Antibody Fv recognition of a DUF6894 domain-containing protein

The target, a DUF6894 domain-containing protein from Bradyrhizobium japonicum, with residues unprefixed: MPRYFFHVTHKRRELDREGYELPDEHAAWSEATVTAGQILQGLGEKLTPHREWRMEVVDESRNTLYVLRINAEKRT

The starting Fv, with heavy (H:) and light (L:) chains each numbered sequentially: VH: EVQLVESGGGLVQPGGSLRLSCAASGFSSSIRPTHWVRQAPGKGLEWVASILTVGDLKYYADSVKGRFTISADTSKNTAYLQMNSLRAEDTAVYYCARERSVYLLYWGQGTLVTVSS VL: DIQMTQSPSSLSASVGDRVTITCRASQRVLSDEYLAWYQQKPGKAPKLLIYSADKLQSGVPSRFSGSRSGTDFTLTISSLQPEDFATYYCQQSNKVLQYTFGQGTKVEIK

Co-folded model of the target and the binder:
């Protein structure tokens, strides 16, 4: 079963060295969206405007399969 | 596959303290929540605490809030549960578990904490 | 907070029987499709069986199935095997990173 890694960058890069064995890329994307949602819900007010929150889904060959980016801006 | 090993359980008097450790095999992960779940003798599972280090997030069950502190050292791939002001009702097997998307996928084999005079 | 009530608390069954266990949530919540079922044998840690209410975890036999109707969630074992005598727990997300277990259902040999 292929293994996928879910790297998170907000204020610094958090490498996922463990990864998950998932059947395919579609399962990896589903995992990414749930994990991202959980992290964002838990962060609450700690999510900083003008600083990108990013999750990168990477396979065992180090190919980046998906990138989820969340940006917030204070408008003037 | 991730393997989790709890340690630090034992016999302690009421009002005492213990620190439990949950060592994980393989690489550390700051994006994977770690949980403590306990089971009193002959009883069901009770969620106790959780930590997600990437966001510095810690949560506790009401029954332990103010007495227990969860922490983690990602360089050692280890989570901790500091238990203070222990009571008889805290007697249980304590499991650590690593989450996958709101599910507790990997579990340790547990460490017994007995709070008794 | 969500309370999870399992029914029955225990049951006796024979090998080959169809077994049904119900878990009821005290109220609807967002994302309540993330209900899980765990199996626990004496002296062992729990093991994830069912995730997302009705999906089998890798390596779990197909005789296990999960279903949902409103706030009622059901675990079914279509033909009970000797290794299935255990205690079963449901688990729901109460709030982010905060979980609730049912009280458990013990399945015993008749």
């Amino acid at each position: 079963m292929p293994r996928y890694f879910f790297h998170v960058t907000h204020k610094r890069r958090e490498l996922d060295r463990e990864g998950y064995e998932l059947p395919d890329e579609h399962a990896a994307w589903s995992e990414a969206t749930v994990t991202a949602g959980q992290i964002l819900q838990g962060l609450g007010e700690k999510l900083t405007p003008h600083r990108e929150w990013r999750m990168e889904v990477v396979d065992e060959s180090r190919n980046t399969l998906y990138v989820l980016r969340i940006n917030a801006e204070k408008r003037t | 596959e991730v393997q989790l090993v709890e340690s630090g359980g034992g016999l302690v008097q009421p009002g005492g303290s213990l620190r439990l450790s949950c060592a994980a095999s393989g690489f550390s992960s700051s994006i994977r929540p770690t949980h403590w779940v306990r089971q009193a003798p002959g009883k069901g599972l009770e969620w106790v605490a959780s930590i997600l280090t990437v966001g510095d997030l810690k949560y506790y069950a009401d029954s332990v809030k103010g007495r227990f502190t969860i922490s983690a050292d990602t360089s050692k791939n280890t989570a901790y549960l500091q238990m203070n002001s222990l009571r008889a009702e805290d007697t249980a097997v304590y499991y650590c578990a690593r989450e996958r998307s709101v599910y507790l996928l990997y579990w340790g084999q547990g460490t017994l904490v007995t709070v008794s005079s | 907070d969500i309370q999870m009530t399992q029914s029955p608390s225990s049951l006796s069954a024979s090998v080959g029987d169809r077994v049904t266990i119900t878990c009821r949530a005290s109220q609807r919540v967002l994302s309540d499709e993330y209900l899980a079922w765990y199996q626990q044998k004496p002296g062992k840690a729990p093991k994830l069986l069912i995730y997302s209410a009705d999906k089998l975890q890798s390596g779990v036999p197909s005789r296990f199935s999960g279903s949902r109707s409103g706030t009622d969630f059901t675990l079914t074992i279509s033909s009970l095997q000797p290794e299935d005598f255990a205690t079963y727990y449901c688990q729901q997300s109460n709030k982010v990173l905060q979980y609730t277990f049912g009280q458990g259902t013990k399945v015993e040999i008749k």

All structures and binding effects here are computational predictions, and none was measured.

1. The first candidate combines H:R100->Q in CDR-H3 with L:V96->F in CDR-L3. The arginine lies against Y20, and the valine against the helix residues Q38 and Q41. The pair scores below the starting baseline. No reliable pose emerges, so the lost charge and the added bulk are both possible causes.

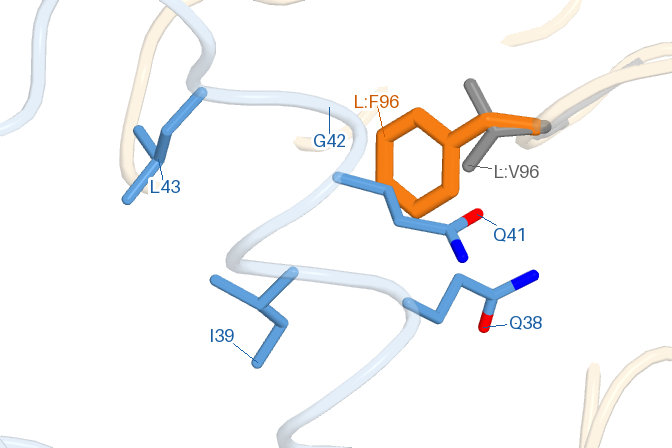
L:V96->F is overlaid on the earlier pose near Q38, Q41 and G42, with the old side chain gray, the new one orange and target residues blue. These views use one predicted model apiece and draw its polar contacts as dashes; the discussion ignores those that don't recur across predictions.

2. H:I31->V shortens a CDR-H1 residue touching F6, V8 and D16, while H:L52->M and H:L57->F alter CDR-H2 leucines touching I39 and G42, respectively. The candidate scores about level with the baseline and is not kept. The valine retains only D16, but the methionine adds Q38 and the phenylalanine adds I39 and L43. Gains on the helix may offset losses on the strand.

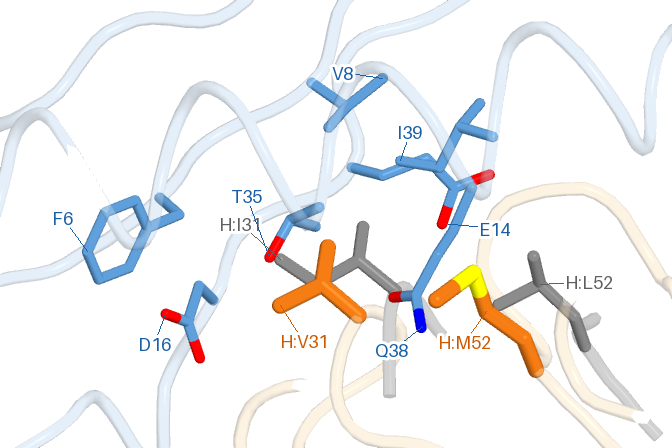
H:I31->V and H:L52->M are shown with F6, V8, D16, Q38 and I39.

3. H:E99->Q neutralizes a residue that hydrogen-bonds to Q38 and, through its backbone, to Y20. Beside it, H:R100->E reverses the charge lying on Y20. Together they are expected to hurt, and the placement of the Fv becomes uncertain. A glutamate at H:100 may be unwelcome near the target's acidic D16 and E18.

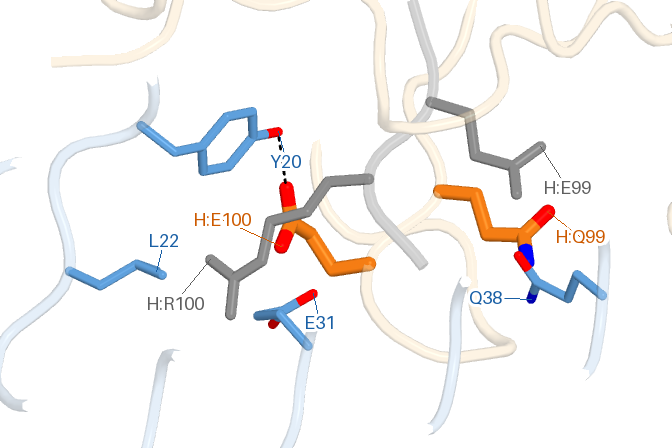
H:E99->Q and H:R100->E appear with Y20, L22, E31 and Q38.

4. Two edits fall in CDR-H1: H:S28->G, at a serine that grazes R17, and H:R32->E, at an arginine that forms a salt bridge with D16 and both packs against and hydrogen-bonds to Y20. This candidate is inferior by the score and has no dependable pose. Repulsion from D16 is a plausible cause, though glycine could also loosen the loop.

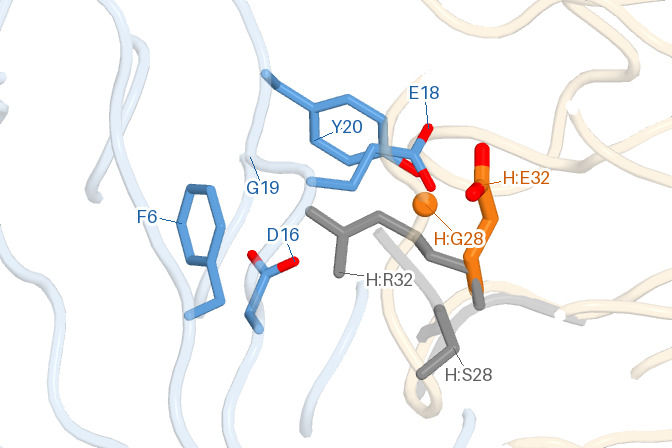
H:R32->E and H:S28->G are laid onto the earlier pose beside D16, E18 and Y20.

5. H:L52->S and L:L97->F replace leucines that rest on I39 and Q38, respectively. The result scores far below the baseline. The complex cannot be modelled with confidence, but serine would offer I39 little nonpolar surface, and phenylalanine might crowd Q38.

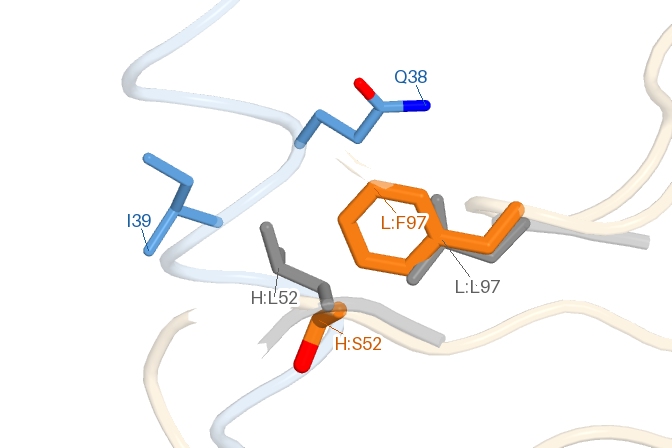
L:L97->F and H:L52->S are superimposed on the earlier pose at Q38 and I39.

6. In CDR-H2, H:G55->F adds a ring where glycine only brushes L43 and K46, and H:L57->I reshapes the side chain on G42. The candidate is superior by the score and becomes the baseline. H:F55 packs against V8, H10, I39, L43 and W53, and H:I57 reaches I39 as well as G42. The ring probably supplies much of the gain by filling a largely nonpolar pocket between helix and strands, although the edits are not tested separately.

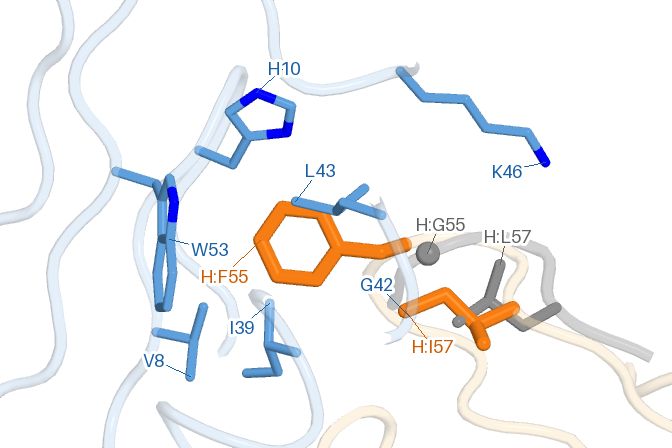
H:G55->F and H:L57->I are shown among V8, H10, I39, G42, L43 and W53.

7. H:E99->Q returns at the residue bonded to Q38 and Y20, now with L:E33->R at a CDR-L1 position lacking any stable target contact. These edits are expected to help, and both are carried forward. H:Q99 keeps only the Q38 bond, L:R33 lies on V34, and H:R100 gains a salt bridge to E18, while H:R32 loses several contacts. A more positive Fv plausibly suits this acidic surface. The result also suggests that H:R100->E was the liability in candidate 3.

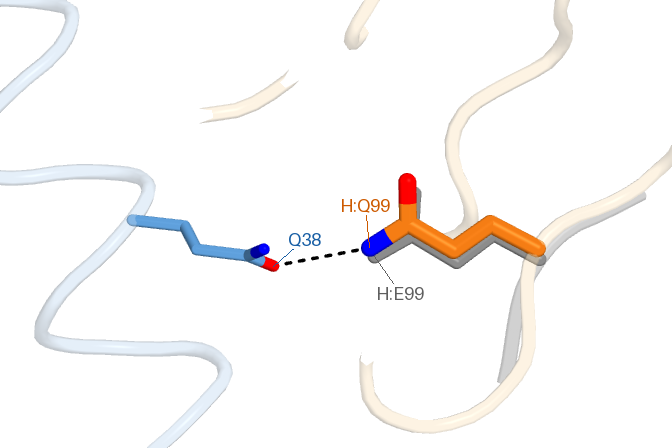
H:E99->Q is shown beside Q38.

8. The next candidate carries H:S29->D, H:I57->L and H:S101->G. In the baseline, H:S29 touches D16, H:I57 covers I39 and G42, and the backbone of H:S101 bonds to E31. It scores below the baseline. The aspartate sits near the like-charged E18, the leucine trades I39 for L43, and the glycine makes only glancing contacts. The salt bridge from H:R98 to E18 also disappears. Repulsion and the lost bonds may all contribute.

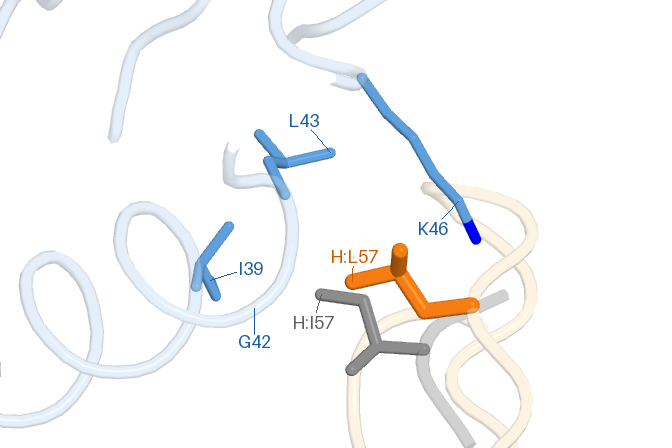
H:I57->L appears with I39, G42, L43 and K46.

9. H:L52->Y, H:I57->Y and H:Y59->S rework the CDR-H2 face, where H:L52 touches I39, H:I57 touches I39 and G42, and H:Y59 skims Q41 and G42. The set is expected to hurt considerably. H:Y52 adds Q38, H:Y57 keeps only G42, and H:S59 has no lasting contact. Two tyrosines may fit poorly against the helix, but these modest contact changes do not explain so large a drop.

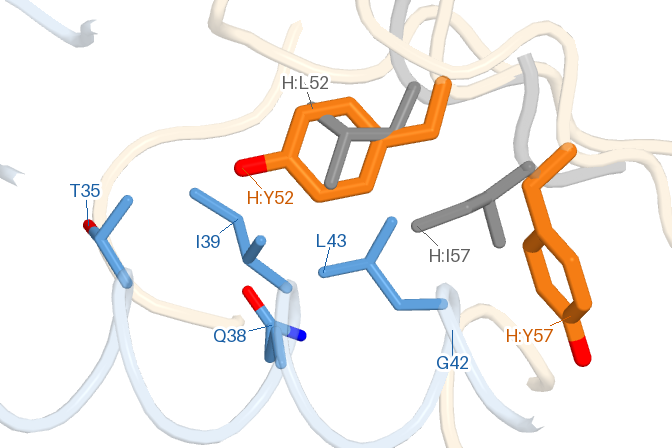
H:L52->Y and H:I57->Y are drawn with Q38, I39, G42 and L43.

10. H:F27->L and H:S29->E alter CDR-H1 residues that lie on R17 and D16, respectively. By the score, the pair is inferior. The leucine shifts to E18, the glutamate finds no steady partner, and framework residue H:V2 leaves E18. As in candidate 8, an acid at H:29 seems poorly matched to this acidic loop, although neither candidate isolates it.

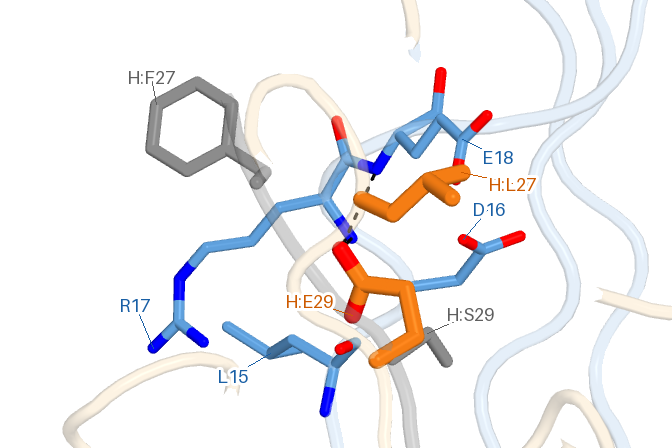
H:F27->L and H:S29->E are shown beside L15, D16, R17 and E18.

11. H:V102->T, L:K95->Y and L:V96->T edit both third CDRs. H:V102 grazes V34 and Q38, L:K95 has no consistent contact, and L:V96 packs against Q38 and Q41. The candidate scores above the baseline and replaces it. L:T96 stays on Q41 and bonds to Q38 through its backbone, while the other two new residues touch the helix only lightly. H:V54 gains a backbone bond to H10, H:S101 loses its bond to E31, and H:R32 replaces H:R98 and H:R100 in pairing with E18. The benefit may come from a small reseating of the whole Fv.

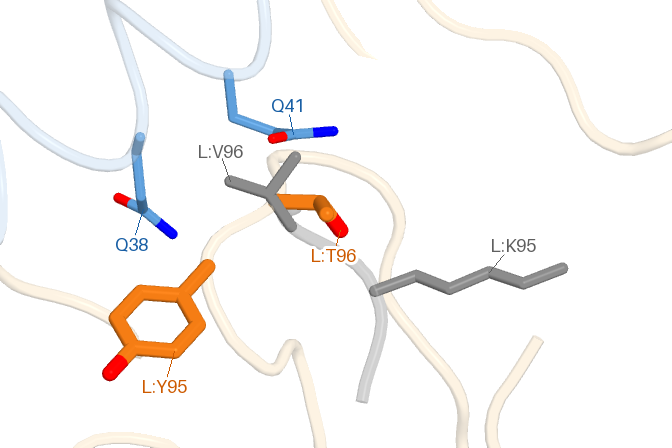
L:V96->T and L:K95->Y appear with Q38 and Q41.

12. H:I31->W enlarges a residue now touching V8, E14 and D16, and L:Y34->F removes the hydroxyl from a ring that just reaches V34. Superior by the score, this candidate is the new baseline. H:W31 packs against F6, V8, E14 and T35 and hydrogen-bonds to the backbone of F6. L:F34 and L:Y95 both settle on V34, though H:R32 loses its bridge to E18. Indole offers both a broad face and an NH donor, which probably suits the exposed strand, and tighter packing on V34 may share the credit.

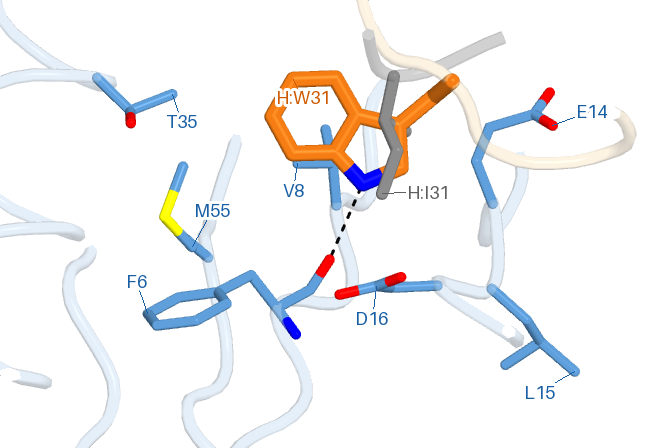
H:I31->W is shown with F6, V8, E14, D16 and T35.

13. H:D56->W changes a residue whose backbone bonds to K46, and H:I57->Q puts an amide in place of a side chain covering I39, G42 and L43. The candidate is markedly inferior by the score. The K46 bond survives, and the glutamine touches G42 and bonds to the backbone of I39, but it leaves L43. H:W31 and H:V54 lose their bonds to F6 and H10. The new polar contact apparently cannot repay the lost packing and the disturbance nearby.

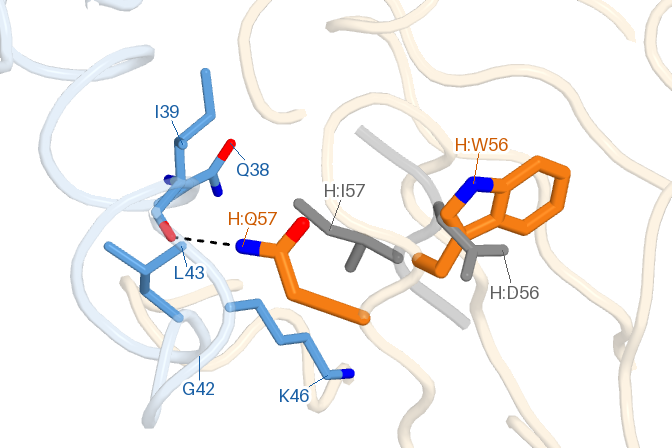
H:D56->W and H:I57->Q are drawn with I39, G42, L43 and K46.

14. H:V54->H replaces a valine that packs against E14 and makes a backbone bond to H10, while L:Y95->Q replaces the ring on V34 and G37. The combination is expected to hurt. The histidine turns to R12, packing against it and bonding to its backbone, and the glutamine only skims the helix. Each edit gives up established contacts, so either could be responsible.

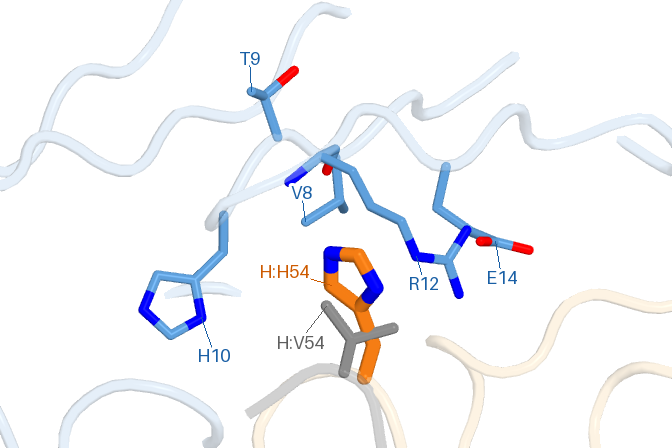
H:V54->H appears near H10, R12 and E14.

15. H:Q99->N shortens the residue bonded to Q38, and H:R100->K changes an arginine that lies on E18 and Y20, forms a salt bridge with E18 and bonds to the G19 backbone, albeit near the like-charged R3. These conservative edits score far below the baseline. The asparagine loses Q38 and makes a backbone bond to Y20, while the lysine leaves E18 for Y20, E21 and L22. L:R33 also loses a salt bridge it has formed with E31. Reach and hydrogen-bond geometry appear to matter here beyond charge alone.

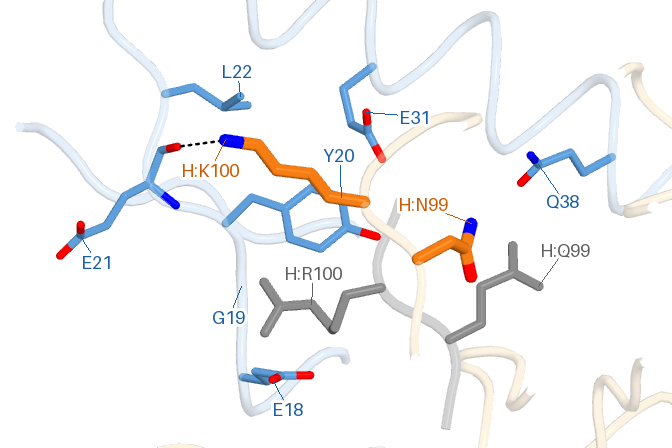
H:Q99->N and H:R100->K are shown with E18, G19, Y20, E21, L22 and Q38.

16. H:F55->E places an acid at the position contacting V8, H10, I39, L43 and W53, and L:T96->H enlarges the residue on Q41. They are expected to hurt substantially. The histidine still touches Q41, but the glutamate retains only L43, and the bond from H:V54 to H10 and the bridge from L:R33 to E31 vanish. Emptying the nonpolar pocket is the likeliest cause.

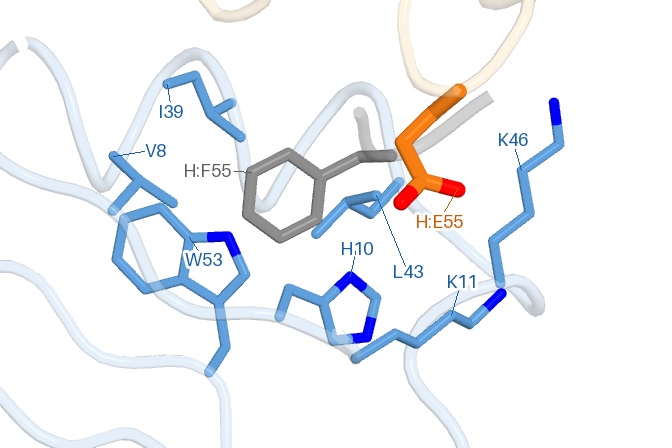
H:F55->E is drawn with V8, H10, I39, L43 and W53.

17. H:F55->Y adds a hydroxyl to that same pocket ring, and H:S101->R lengthens a residue that touches Y20 and bonds to E31. The candidate falls far below the baseline in score. The tyrosine hydrogen-bonds to W53 and, by its backbone, to K46, but stops packing against V8 and W53. The arginine forms a salt bridge with E31 and leaves Y20, and H:V54 loses its bond to H10. The added polar contacts seem to come at the cost of a close fit, with neither edit singled out.

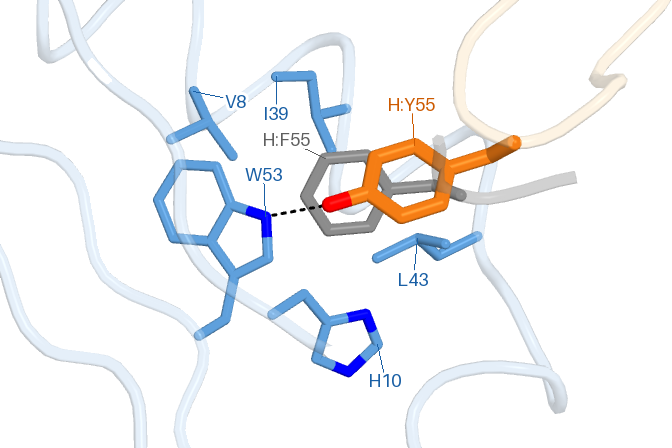
H:F55->Y is shown among V8, H10, I39, L43 and W53.

18. H:W31->F swaps the indole that bonds to F6 and touches F6, V8, E14 and T35, and H:Y103->F alters a CDR-H3 residue with no persistent target contact. The pair is much inferior by the score. H:F31 touches F6, V8 and D16 but loses the hydrogen bond, E14 and T35, while H:F103 only brushes Y20. Contacts from H:V54 to H10 and from H:F55 to W53 also go. An aromatic ring alone probably cannot replace the size and donor of tryptophan.

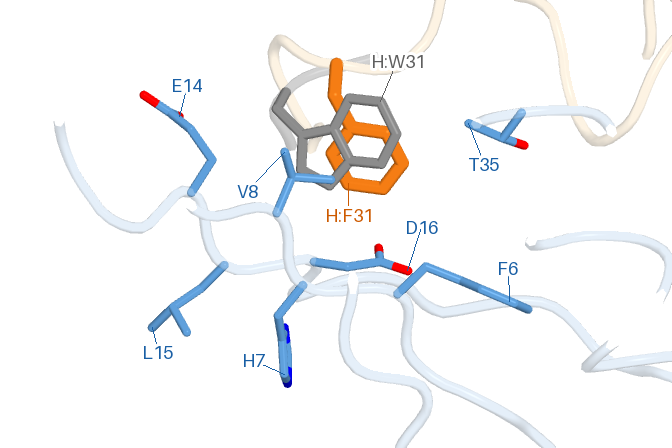
H:W31->F appears with F6, V8, E14, D16 and T35.

Candidate 12 is the best design overall and scores far above the start, with a confidently predicted interface. It carries H:I31->W, H:G55->F, H:L57->I, H:E99->Q, H:V102->T, L:E33->R, L:Y34->F, L:K95->Y and L:V96->T.

The final sequence: VH: EVQLVESGGGLVQPGGSLRLSCAASGFSSSWRPTHWVRQAPGKGLEWVASILTVFDIKYYADSVKGRFTISADTSKNTAYLQMNSLRAEDTAVYYCARQRSTYLLYWGQGTLVTVSS VL: DIQMTQSPSSLSASVGDRVTITCRASQRVLSDRFLAWYQQKPGKAPKLLIYSADKLQSGVPSRFSGSRSGTDFTLTISSLQPEDFATYYCQQSNYTLQYTFGQGTKVEIK

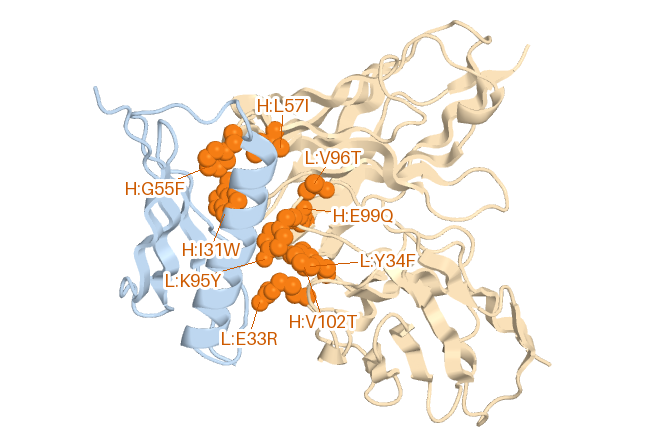
The whole final complex shows the target in pale blue and the binder in pale orange, with side chains that differ from the start as orange spheres.

For this target, the predictions favor two aromatic anchors: tryptophan at H:31, bonded to the F6 backbone, and phenylalanine at H:55, in the pocket lined by V8, H10, I39, L43 and W53. Around them, they favor valine at H:54 beside H10 and E14, and a nonpolar residue such as isoleucine at H:57. Along the helix, L:F34 and L:Y95 cover V34, a compact L:T96 meets Q41, and H:Q99 and L:L97 engage Q38. Arginines at H:100 and L:33 pair with E18 and E31, and a small H:S101 fits against Y20 and E31.

The predictions disfavor acids at H:29, H:32 and H:100, polar groups at H:55 and H:57, serine or tyrosine at H:52, and rings at L:96. Even close substitutes at H:31, H:99 and H:100 accompany large predicted losses. Because every candidate combines edits, each single-residue preference remains an inference.